Fitting an antibody to a bacterial Tudor domain protein

A protein surface that mixes acids, lysines, histidines and aromatic rings poses an awkward chemical problem. A binder has to cover the rings while giving nearby polar groups something in exchange for the water they lose, and a charge that suits one spot may be repelled a few residues away. The target here, a bacterial hypervirulence associated protein with a TUDOR domain, presents such a surface, mostly on strands and loops.

The target sequence is: MTQQFKPGDRVEWHSSGGTSQGEVEEVITKPTEFKNHHFEASEQEPEYRVKSTKTGKEAIHKPEALKKNNRKD

The binder is an antibody Fv, and the starting design is: VH: EVQLVQSGAEVKKPGASVKVSCKASGYSITKALMHWVRQAPGQGLEWIGGIDPYSGNKKYRQKFQGRVTMTADTSTSTVYMELSSLRSEDTAVYYCARYTHLTSPGGYLRSEWVWGQGTLVTVSS VL: DVQVTQSPSSLSASVGDRVTITCRSSQSIDDDDGYIYLSWYLHKPGKAPQLLIYEVSNRASGVPDRFSGSGSGTDFTLTISSLQPEDFATYYCMQDDGLTGTFGQGTKVEIK

Predicted starting complex, target first:
């Protein structure tokens, strides 16, 4: 199984403005359209919908773009 | 190798319609978005609309709303743009362009574009 | 519809000049959102547009380092630090959200 995160995991990722932090909301295992973009996810290569703590905005990221964050911020 | 091959040049009269095809090879058209862009003589690039062949979701520039229809046929790997009620100002080279997101390790989406060769549509009396 | 306005519409310059082109969009780019992009293209007649800069400031593969992009929010800049003979072309900024796009009207860079 290639799933690396689960809903509720705290994670961080980079954006052009620096490091963003938030929480995994959903594991995406099939091709998905999100915010006018196509994400080619699968069970073998799952992606993750995350929600920013700072803005509440959501994004879909590959697992290699996420780091698990066990610290409060 | 990703390639987009468009149908040949067309000459149309005012009031007619034109349907331009864009045949893709080297990838499945359901894996990327397809845009249509035109350039009239002496003018800049003008985005017409986009389609996600996976979902069939489409967006059109408002000035084309009601005159343009974009469709995709996955069995032939072809995306179409039809423009109706043609006028002389619709004379232009029409391009299809594949738009792909590449998620980088930092979580950025990098857009990549592959362009078709263009289709000249001439509208004249 | 998103509005994208470039300045200037045209300019004359000599080889070796520093050139600056600006782009203003009616829709702000939000770094945390990550789904609204600003790109710069070079376009010569008879050729497909060539990507120069993606995501505001990243040079596309094979693009010389004399090209740089900057900006945030609604205001963006393309800079050519030392203009070369092959750089005389029309330049476009483009804002997209994936399924939709908007080009600026273009900036024609001409030899003085």
């Amino acid at each position: 199984m290639t799933q690396q995160f689960k809903p509720g995991d705290r994670v961080e990722w980079h954006s052009s403005g620096g490091t963003s932090q938030g929480e995994v909301e959903e594991v995406i295992t099939k091709p998905t359209e999100f915010k006018n973009h196509h994400f080619e996810a699968s069970e073998q290569e799952p992606e993750y919908r995350v929600k920013s703590t700072k803005t509440g905005k959501e994004a879909i990221h590959k697992p290699e773009a996420l780091k698990k964050n066990n610290r409060k911020d | 190798e990703v390639q987009l091959v468009q149908s040949g040049a067309e000459v149309k009269k005012p009031g007619a319609s034109v349907k331009v095809s864009c045949k893709a090879s080297g990838y499945s058209i359901t894996k990327a978005l397809m845009h249509w862009v035109r350039q009239a003589p002496g003018q800049g690039l003008e985005w017409i609309g986009g389609i996600d062949p996976y979902s069939g979701n489409k967006k059109y520039r408002q000035k084309f709303q009601g005159r343009v229809t974009m469709t995709a046929d996955t069995s032939t790997s072809t995306v179409y743009m039809e423009l109706s009620s043609l006028r002389s100002e619709d004379t232009a080279v029409y391009y299809c362009a594949r738009y792909t997101h590449l998620t980088s390790p930092g979580g950025y989406l990098r857009s990549e574009w592959v362009w078709g060769q263009g289709t000249l549509v001439t509208v004249s009396s | 519809d998103v509005q994208v306005t470039q300045s200037p519409s045209s300019l004359s310059a000599s080889v070796g000049d520093r050139v600056t082109i600006t782009c203003r969009s009616s829709q702000s780019i939000d770094d945390d959102d990550g789904y609204i992009y600003l790109s710069w293209y070079l376009h010569k007649p008879g050729k497909a547009p060539q990507l120069l800069i993606y995501e505001v400031s990243n040079r596309a593969s094979g693009v010389p380092d004399r090209f740089s992009g900057s900006g945030s929010g609604t205001d963006f800049t393309l800079t050519i630090s030392s203009l070369q003979p092959e750089d005389f072309a029309t330049y476009y900024c483009m804002q997209d959200d994936g399924l939709t796009g908007t080009f600026g009207q273009g900036t024609k860079v001409e030899i003085k």

Binder residues carry the label VH or VL, and numbering runs sequentially along each chain. All structures are computed, and every effect on binding reflects a prediction model's judgment of the interface, not a measurement. Each variant is built on the best design so far and compared with it.

The first variant is VL Y35R, in CDR-L1. The model cannot place the starting design reliably on the target, so the tyrosine's partners are unknown. Predicted binding is reduced. The variant is no easier to place, and contacts cannot explain the loss.

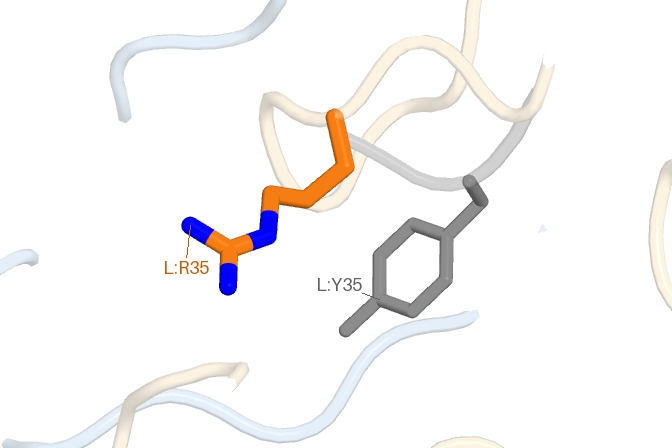
VL Y35R, with the old binder overlaid on the new pose and no target residue near enough to draw; close-ups show old side chains in gray, new ones in orange and target residues in blue. Dashes in these pictures mark polar contacts in a single prediction; the text counts only contacts that most of the models share.

VH H101T and VL D97N together shrink a CDR-H3 side chain and neutralize a CDR-L3 acid, neither with known contacts. The pair ranks worse. Its placement is uncertain, and neither substitution can be singled out.

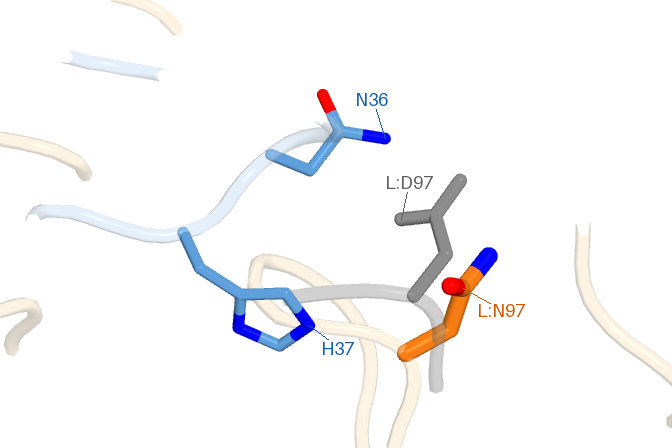
VL D97N with target N36 and H37.

VH Y99R and VH Y108R exchange two CDR-H3 tyrosines for positively charged arginines. Predicted binding is essentially unchanged, with no dependable contacts to interpret before or after.

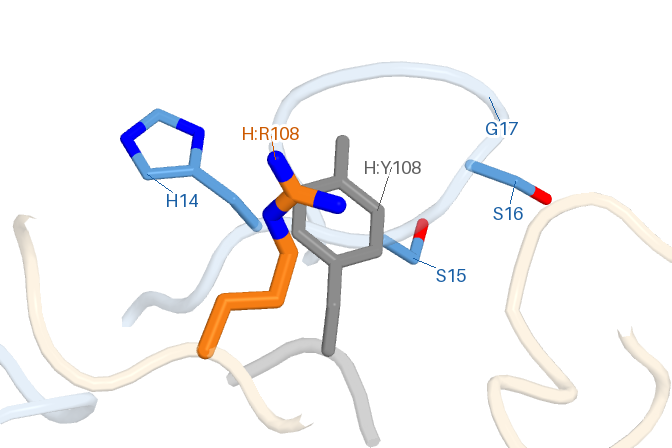
VH Y108R with target H14, S15, S16 and G17.

VH K59F replaces a CDR-H2 lysine with a hydrophobic ring. This variant ranks about the same and still docks ambiguously, so the starting design stays.

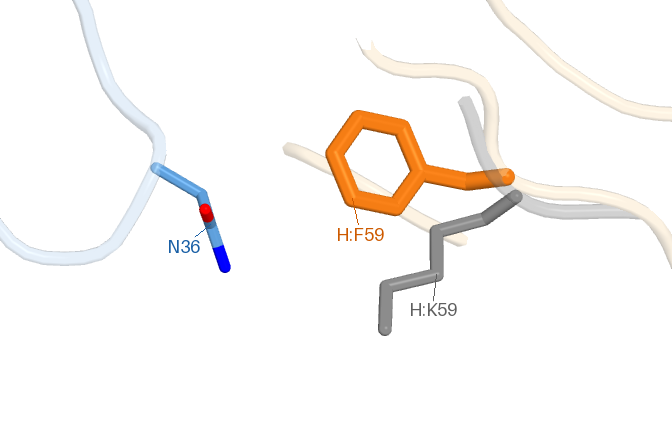
VH K59F in an overlay with target N36.

VL G98H adds a side chain at a flexible CDR-L3 glycine. The result is a poorer predicted binder. Histidine could restrict the loop, but there is no reliable structure to confirm that.

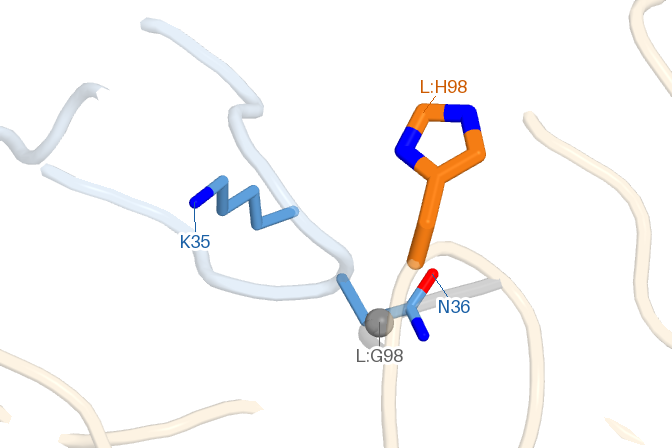
VL G98H in an overlay with target K35 and N36.

Next door, VL L99K turns a hydrophobic side chain into a charged one. By the model, it is less likely to bind. The geometry is again too uncertain to supply a reason.

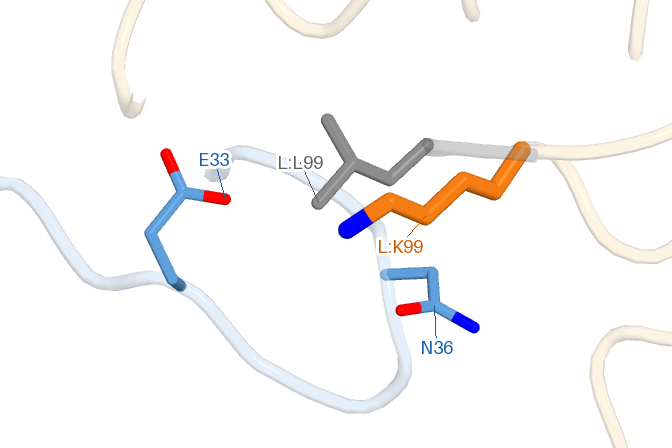
VL L99K with target E33 and N36.

VL Y35V trades the CDR-L1 tyrosine for a small, branched side chain. It ranks worse. Its contacts are unresolved, but with both arginine and valine falling short, the aromatic ring may matter.

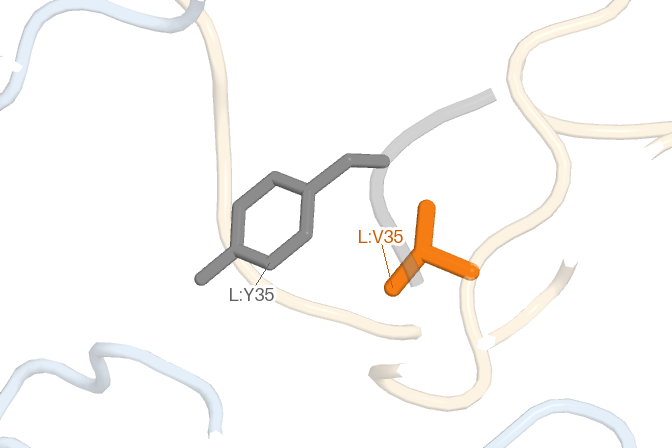
VL Y35V in an overlay, with no target residue near enough to draw.

VL G34D puts an acid in place of the neighboring CDR-L1 glycine, whose surroundings in the starting complex are unknown. Predicted binding is improved, and this becomes the best design so far. The antibody now takes a defined position, with VL D34 forming salt bridges to target K35 and K57. Pairing with these lysines probably helps anchor the loop.

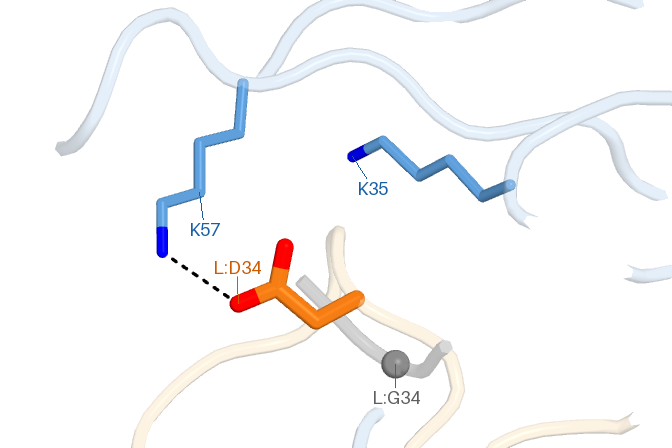
VL G34D with target K35 and K57.

On that background comes VL Y35K. The tyrosine lies against target F34, K35, H37, F39 and A59 and hydrogen bonds to the backbone of target I60. Predicted binding is sharply reduced, and the defined placement is lost. Tyrosine seems to offer a combination that lysine, arginine and valine all lack: a broad ring for this partly aromatic patch, tipped with a hydroxyl.

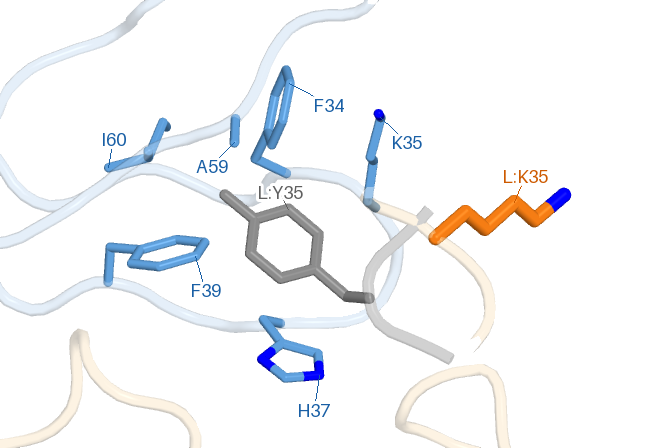
VL Y35K with target F34, K35, H37, F39, A59 and I60.

VH L109N is paired with VL G98E. The CDR-H3 leucine rests against target H61, while the CDR-L3 glycine only grazes target N36 and H37. The variant ranks far worse and cannot be placed reliably. Lost hydrophobic contact or crowding at the glycine could be responsible, but the two are not tested separately.

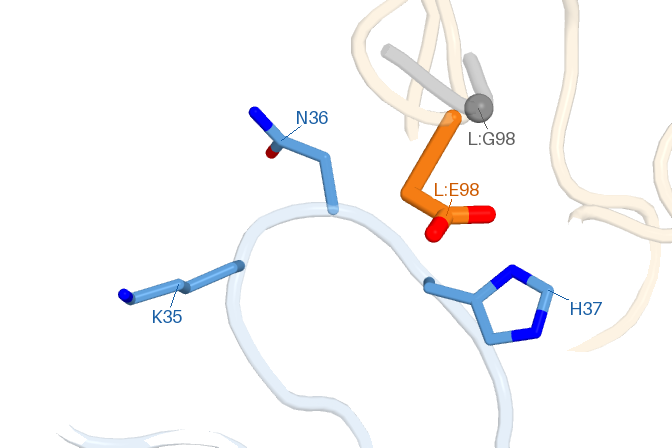
VL G98E with target K35, N36 and H37.

VL D32N removes the charge from a CDR-L1 aspartate that contacts target S15 and hydrogen bonds to target S20. It is a poorer predicted binder, and its docking becomes uncertain. Because asparagine is nearly the same size, the missing charge is the likely cause.

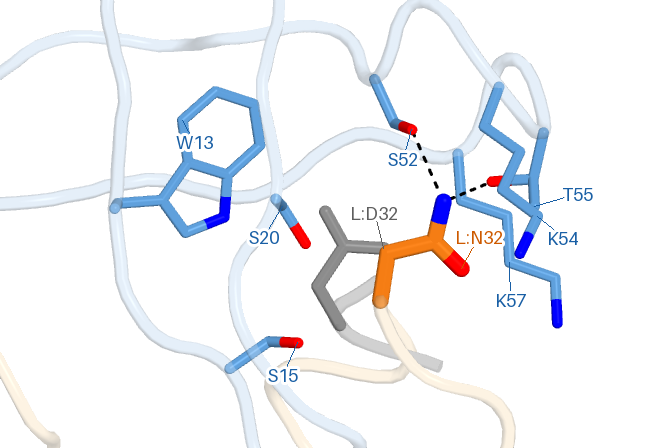
VL D32N with target residues including S15, S20, K54 and K57.

VL D32E lengthens that same side chain beside target S15 and S20 while keeping its charge. Predicted binding holds about level, and the aspartate is retained. Glutamate preserves the bond to target S20 and leans on target T55, while the VL D30 backbone gains a hydrogen bond to target S16. Charge appears to matter more than length here.

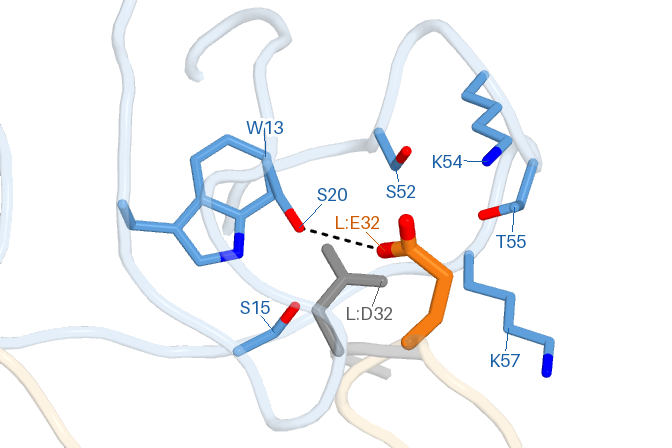
VL D32E with target residues including S15, S20, T55 and K57.

VH D52S and VH Y108R come together. The CDR-H2 aspartate sits close to another acid, target E33, and the CDR-H3 tyrosine lies against target H14. The variant ranks better, so both substitutions are carried forward. Serine hydrogen bonds to target E33, and VH Y54 settles against that glutamate too. The arginine only brushes target H14, and VL D34 loses its salt bridge to target K35. Relief of repulsion between the acids is a plausible explanation, though this pair alone cannot assign credit.

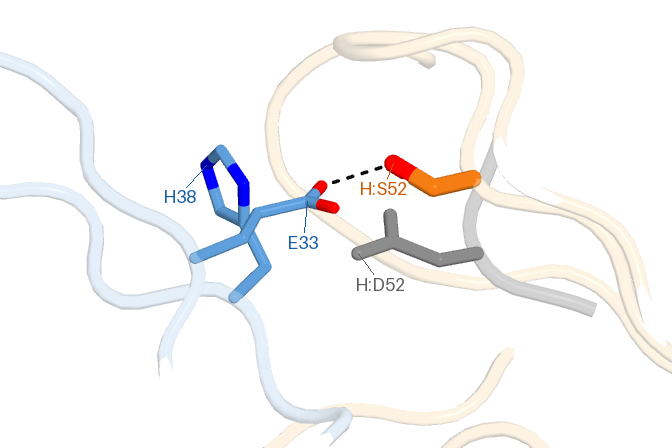
VH D52S with target E33 and H38.

VL D97S and VL L99S shorten two CDR-L3 residues. Both originals lie against target N36 and hydrogen bond with it, the leucine backbone to backbone; the aspartate's backbone also bonds to target H37. By the model, the variant is far less likely to bind. VL S97 has no consistent partner, and VL S99 hardly reaches target N36. The antibody shifts, gaining contacts at target H38 and S16 but losing those from VH T30 to target H38 and from VH Y54 to target P31 and E33. The hold on target N36 may therefore help position both chains.

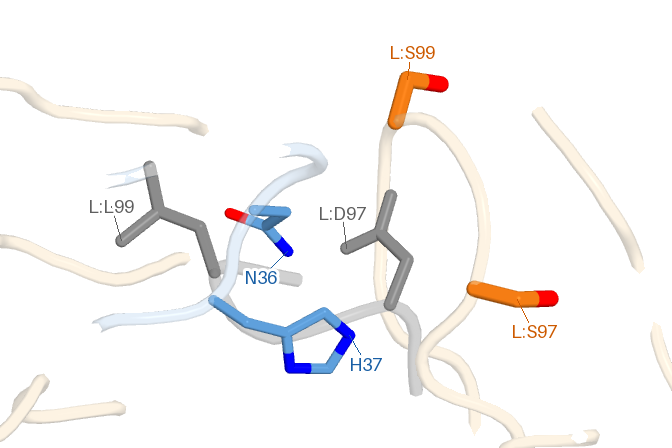
VL D97S and VL L99S with target N36 and H37.

VH R108Y restores tyrosine where arginine makes only glancing contact with target H14. This is a better predicted binder and becomes the best design so far. The ring now meets target F39, and the tyrosine hydrogen bonds to target E47, probably a more useful fit. VL D34 regains its bridge to target K35 and VL D33 bonds to target H61, although VL Y35 leaves target A59. The reversal also isolates VH D52S as the helpful member of the earlier pair.

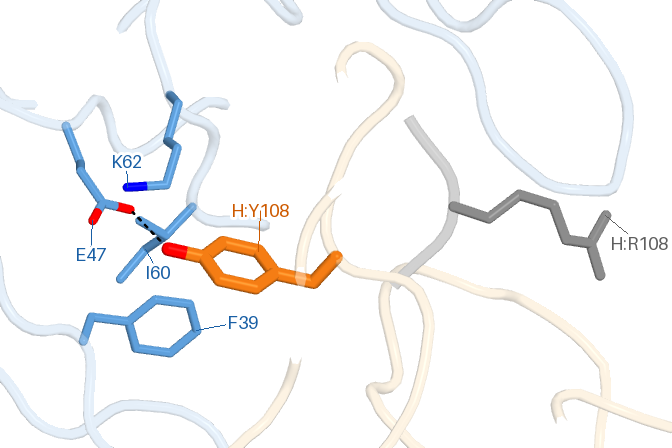
VH R108Y in an overlay with target F39, E47, I60 and K62.

VH Y54A is combined with VH G106I. The CDR-H2 tyrosine covers target P31, E33 and H38 and bonds to the P31 backbone; the CDR-H3 glycine skims target H14, H61 and A65. Predicted binding is about the same, and neither substitution is kept. Alanine retains only a faint contact with target H38, but isoleucine presses against target H14. VH S55 gains contact with target E33, and hydrogen bonds appear from VL D32 to target S16 and from the VL G98 backbone to target H37. Gains and losses may simply cancel.

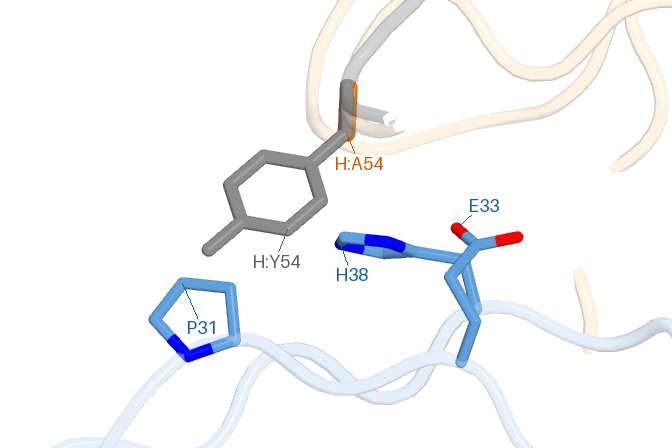
VH Y54A with target P31, E33 and H38.

VL D34K reverses the charge of the CDR-L1 residue that bridges target K35 and K57. The variant ranks worse. The lysine instead lies against target W13 and H61, bonding to the latter. VH T103 and VL Y35 pick up target A65 and A59 respectively, but hydrogen bonds from VH Y108 to target E47 and from VL D32 to target S16 disappear. The new contacts apparently do not repay the lost bonds and salt bridges.

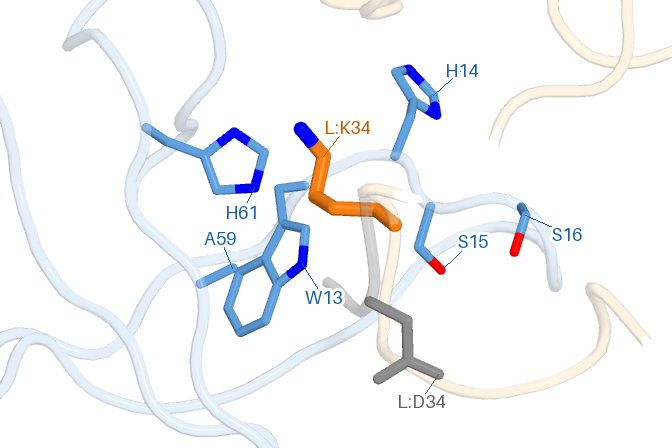
VL D34K in an overlay with target residues including W13, S16, A59 and H61.

VH K31Y replaces a CDR-H1 lysine that rests against target E40. Predicted binding is reduced. Tyrosine touches the same glutamate, while VL D34 loses its bridge to target K35. Removing a positive charge near an acid may contribute, but the local contacts do not settle the cause.

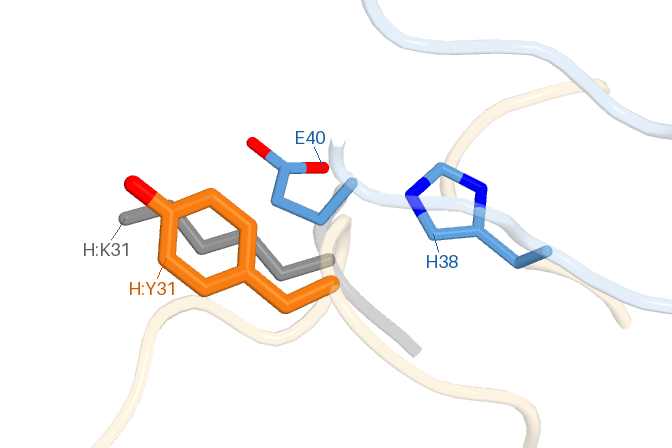
VH K31Y with target H38 and E40.

The best design overall carries VL G34D and VH D52S. It ranks far better than the start, and its interface is predicted with confidence.

Its sequence is: VH: EVQLVQSGAEVKKPGASVKVSCKASGYSITKALMHWVRQAPGQGLEWIGGISPYSGNKKYRQKFQGRVTMTADTSTSTVYMELSSLRSEDTAVYYCARYTHLTSPGGYLRSEWVWGQGTLVTVSS VL: DVQVTQSPSSLSASVGDRVTITCRSSQSIDDDDDYIYLSWYLHKPGKAPQLLIYEVSNRASGVPDRFSGSGSGTDFTLTISSLQPEDFATYYCMQDDGLTGTFGQGTKVEIK

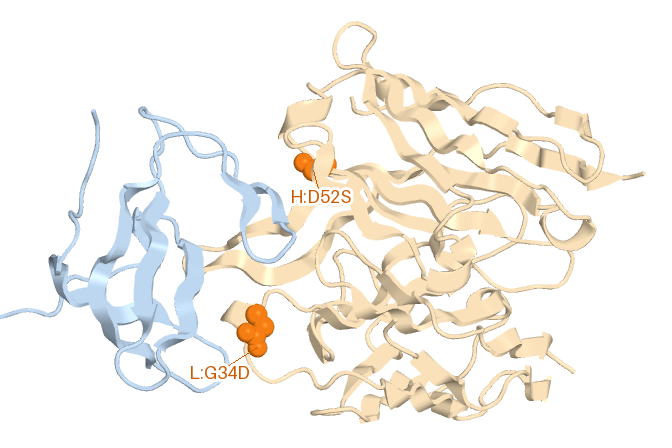
The final complex, with the target in pale blue, the binder in pale orange and the side chains that differ from the start as orange spheres.

Against this target, the predictions favor an acidic CDR-L1. VL D34 pairs with target K35 and K57, VL D31 also reaches target K57, and VL D33 bonds to target W13 and H61. Either acid serves at VL position 32. Near target E33 the preference changes to neutral hydrogen bond donors, with VH S52 joined by VH S55 and VH N57.

Around target H37 and F39, the modelled interface relies on rings. Tyrosine is preferred at VL position 35 and, once the antibody is well placed, at VH position 108. VH Y99 and VH H101 share this patch, though neither is tested alone. In CDR-L3, the predictions favor keeping VL D97 and VL L99 against target N36, with glycine between them.

The changes to avoid, by the model, are replacing VL Y35 with a nonaromatic residue, neutralizing VL D32, reversing the charge of VL D34, trimming both CDR-L3 contacts to serine, exchanging VH K31 for tyrosine, and placing an acid beside target E33.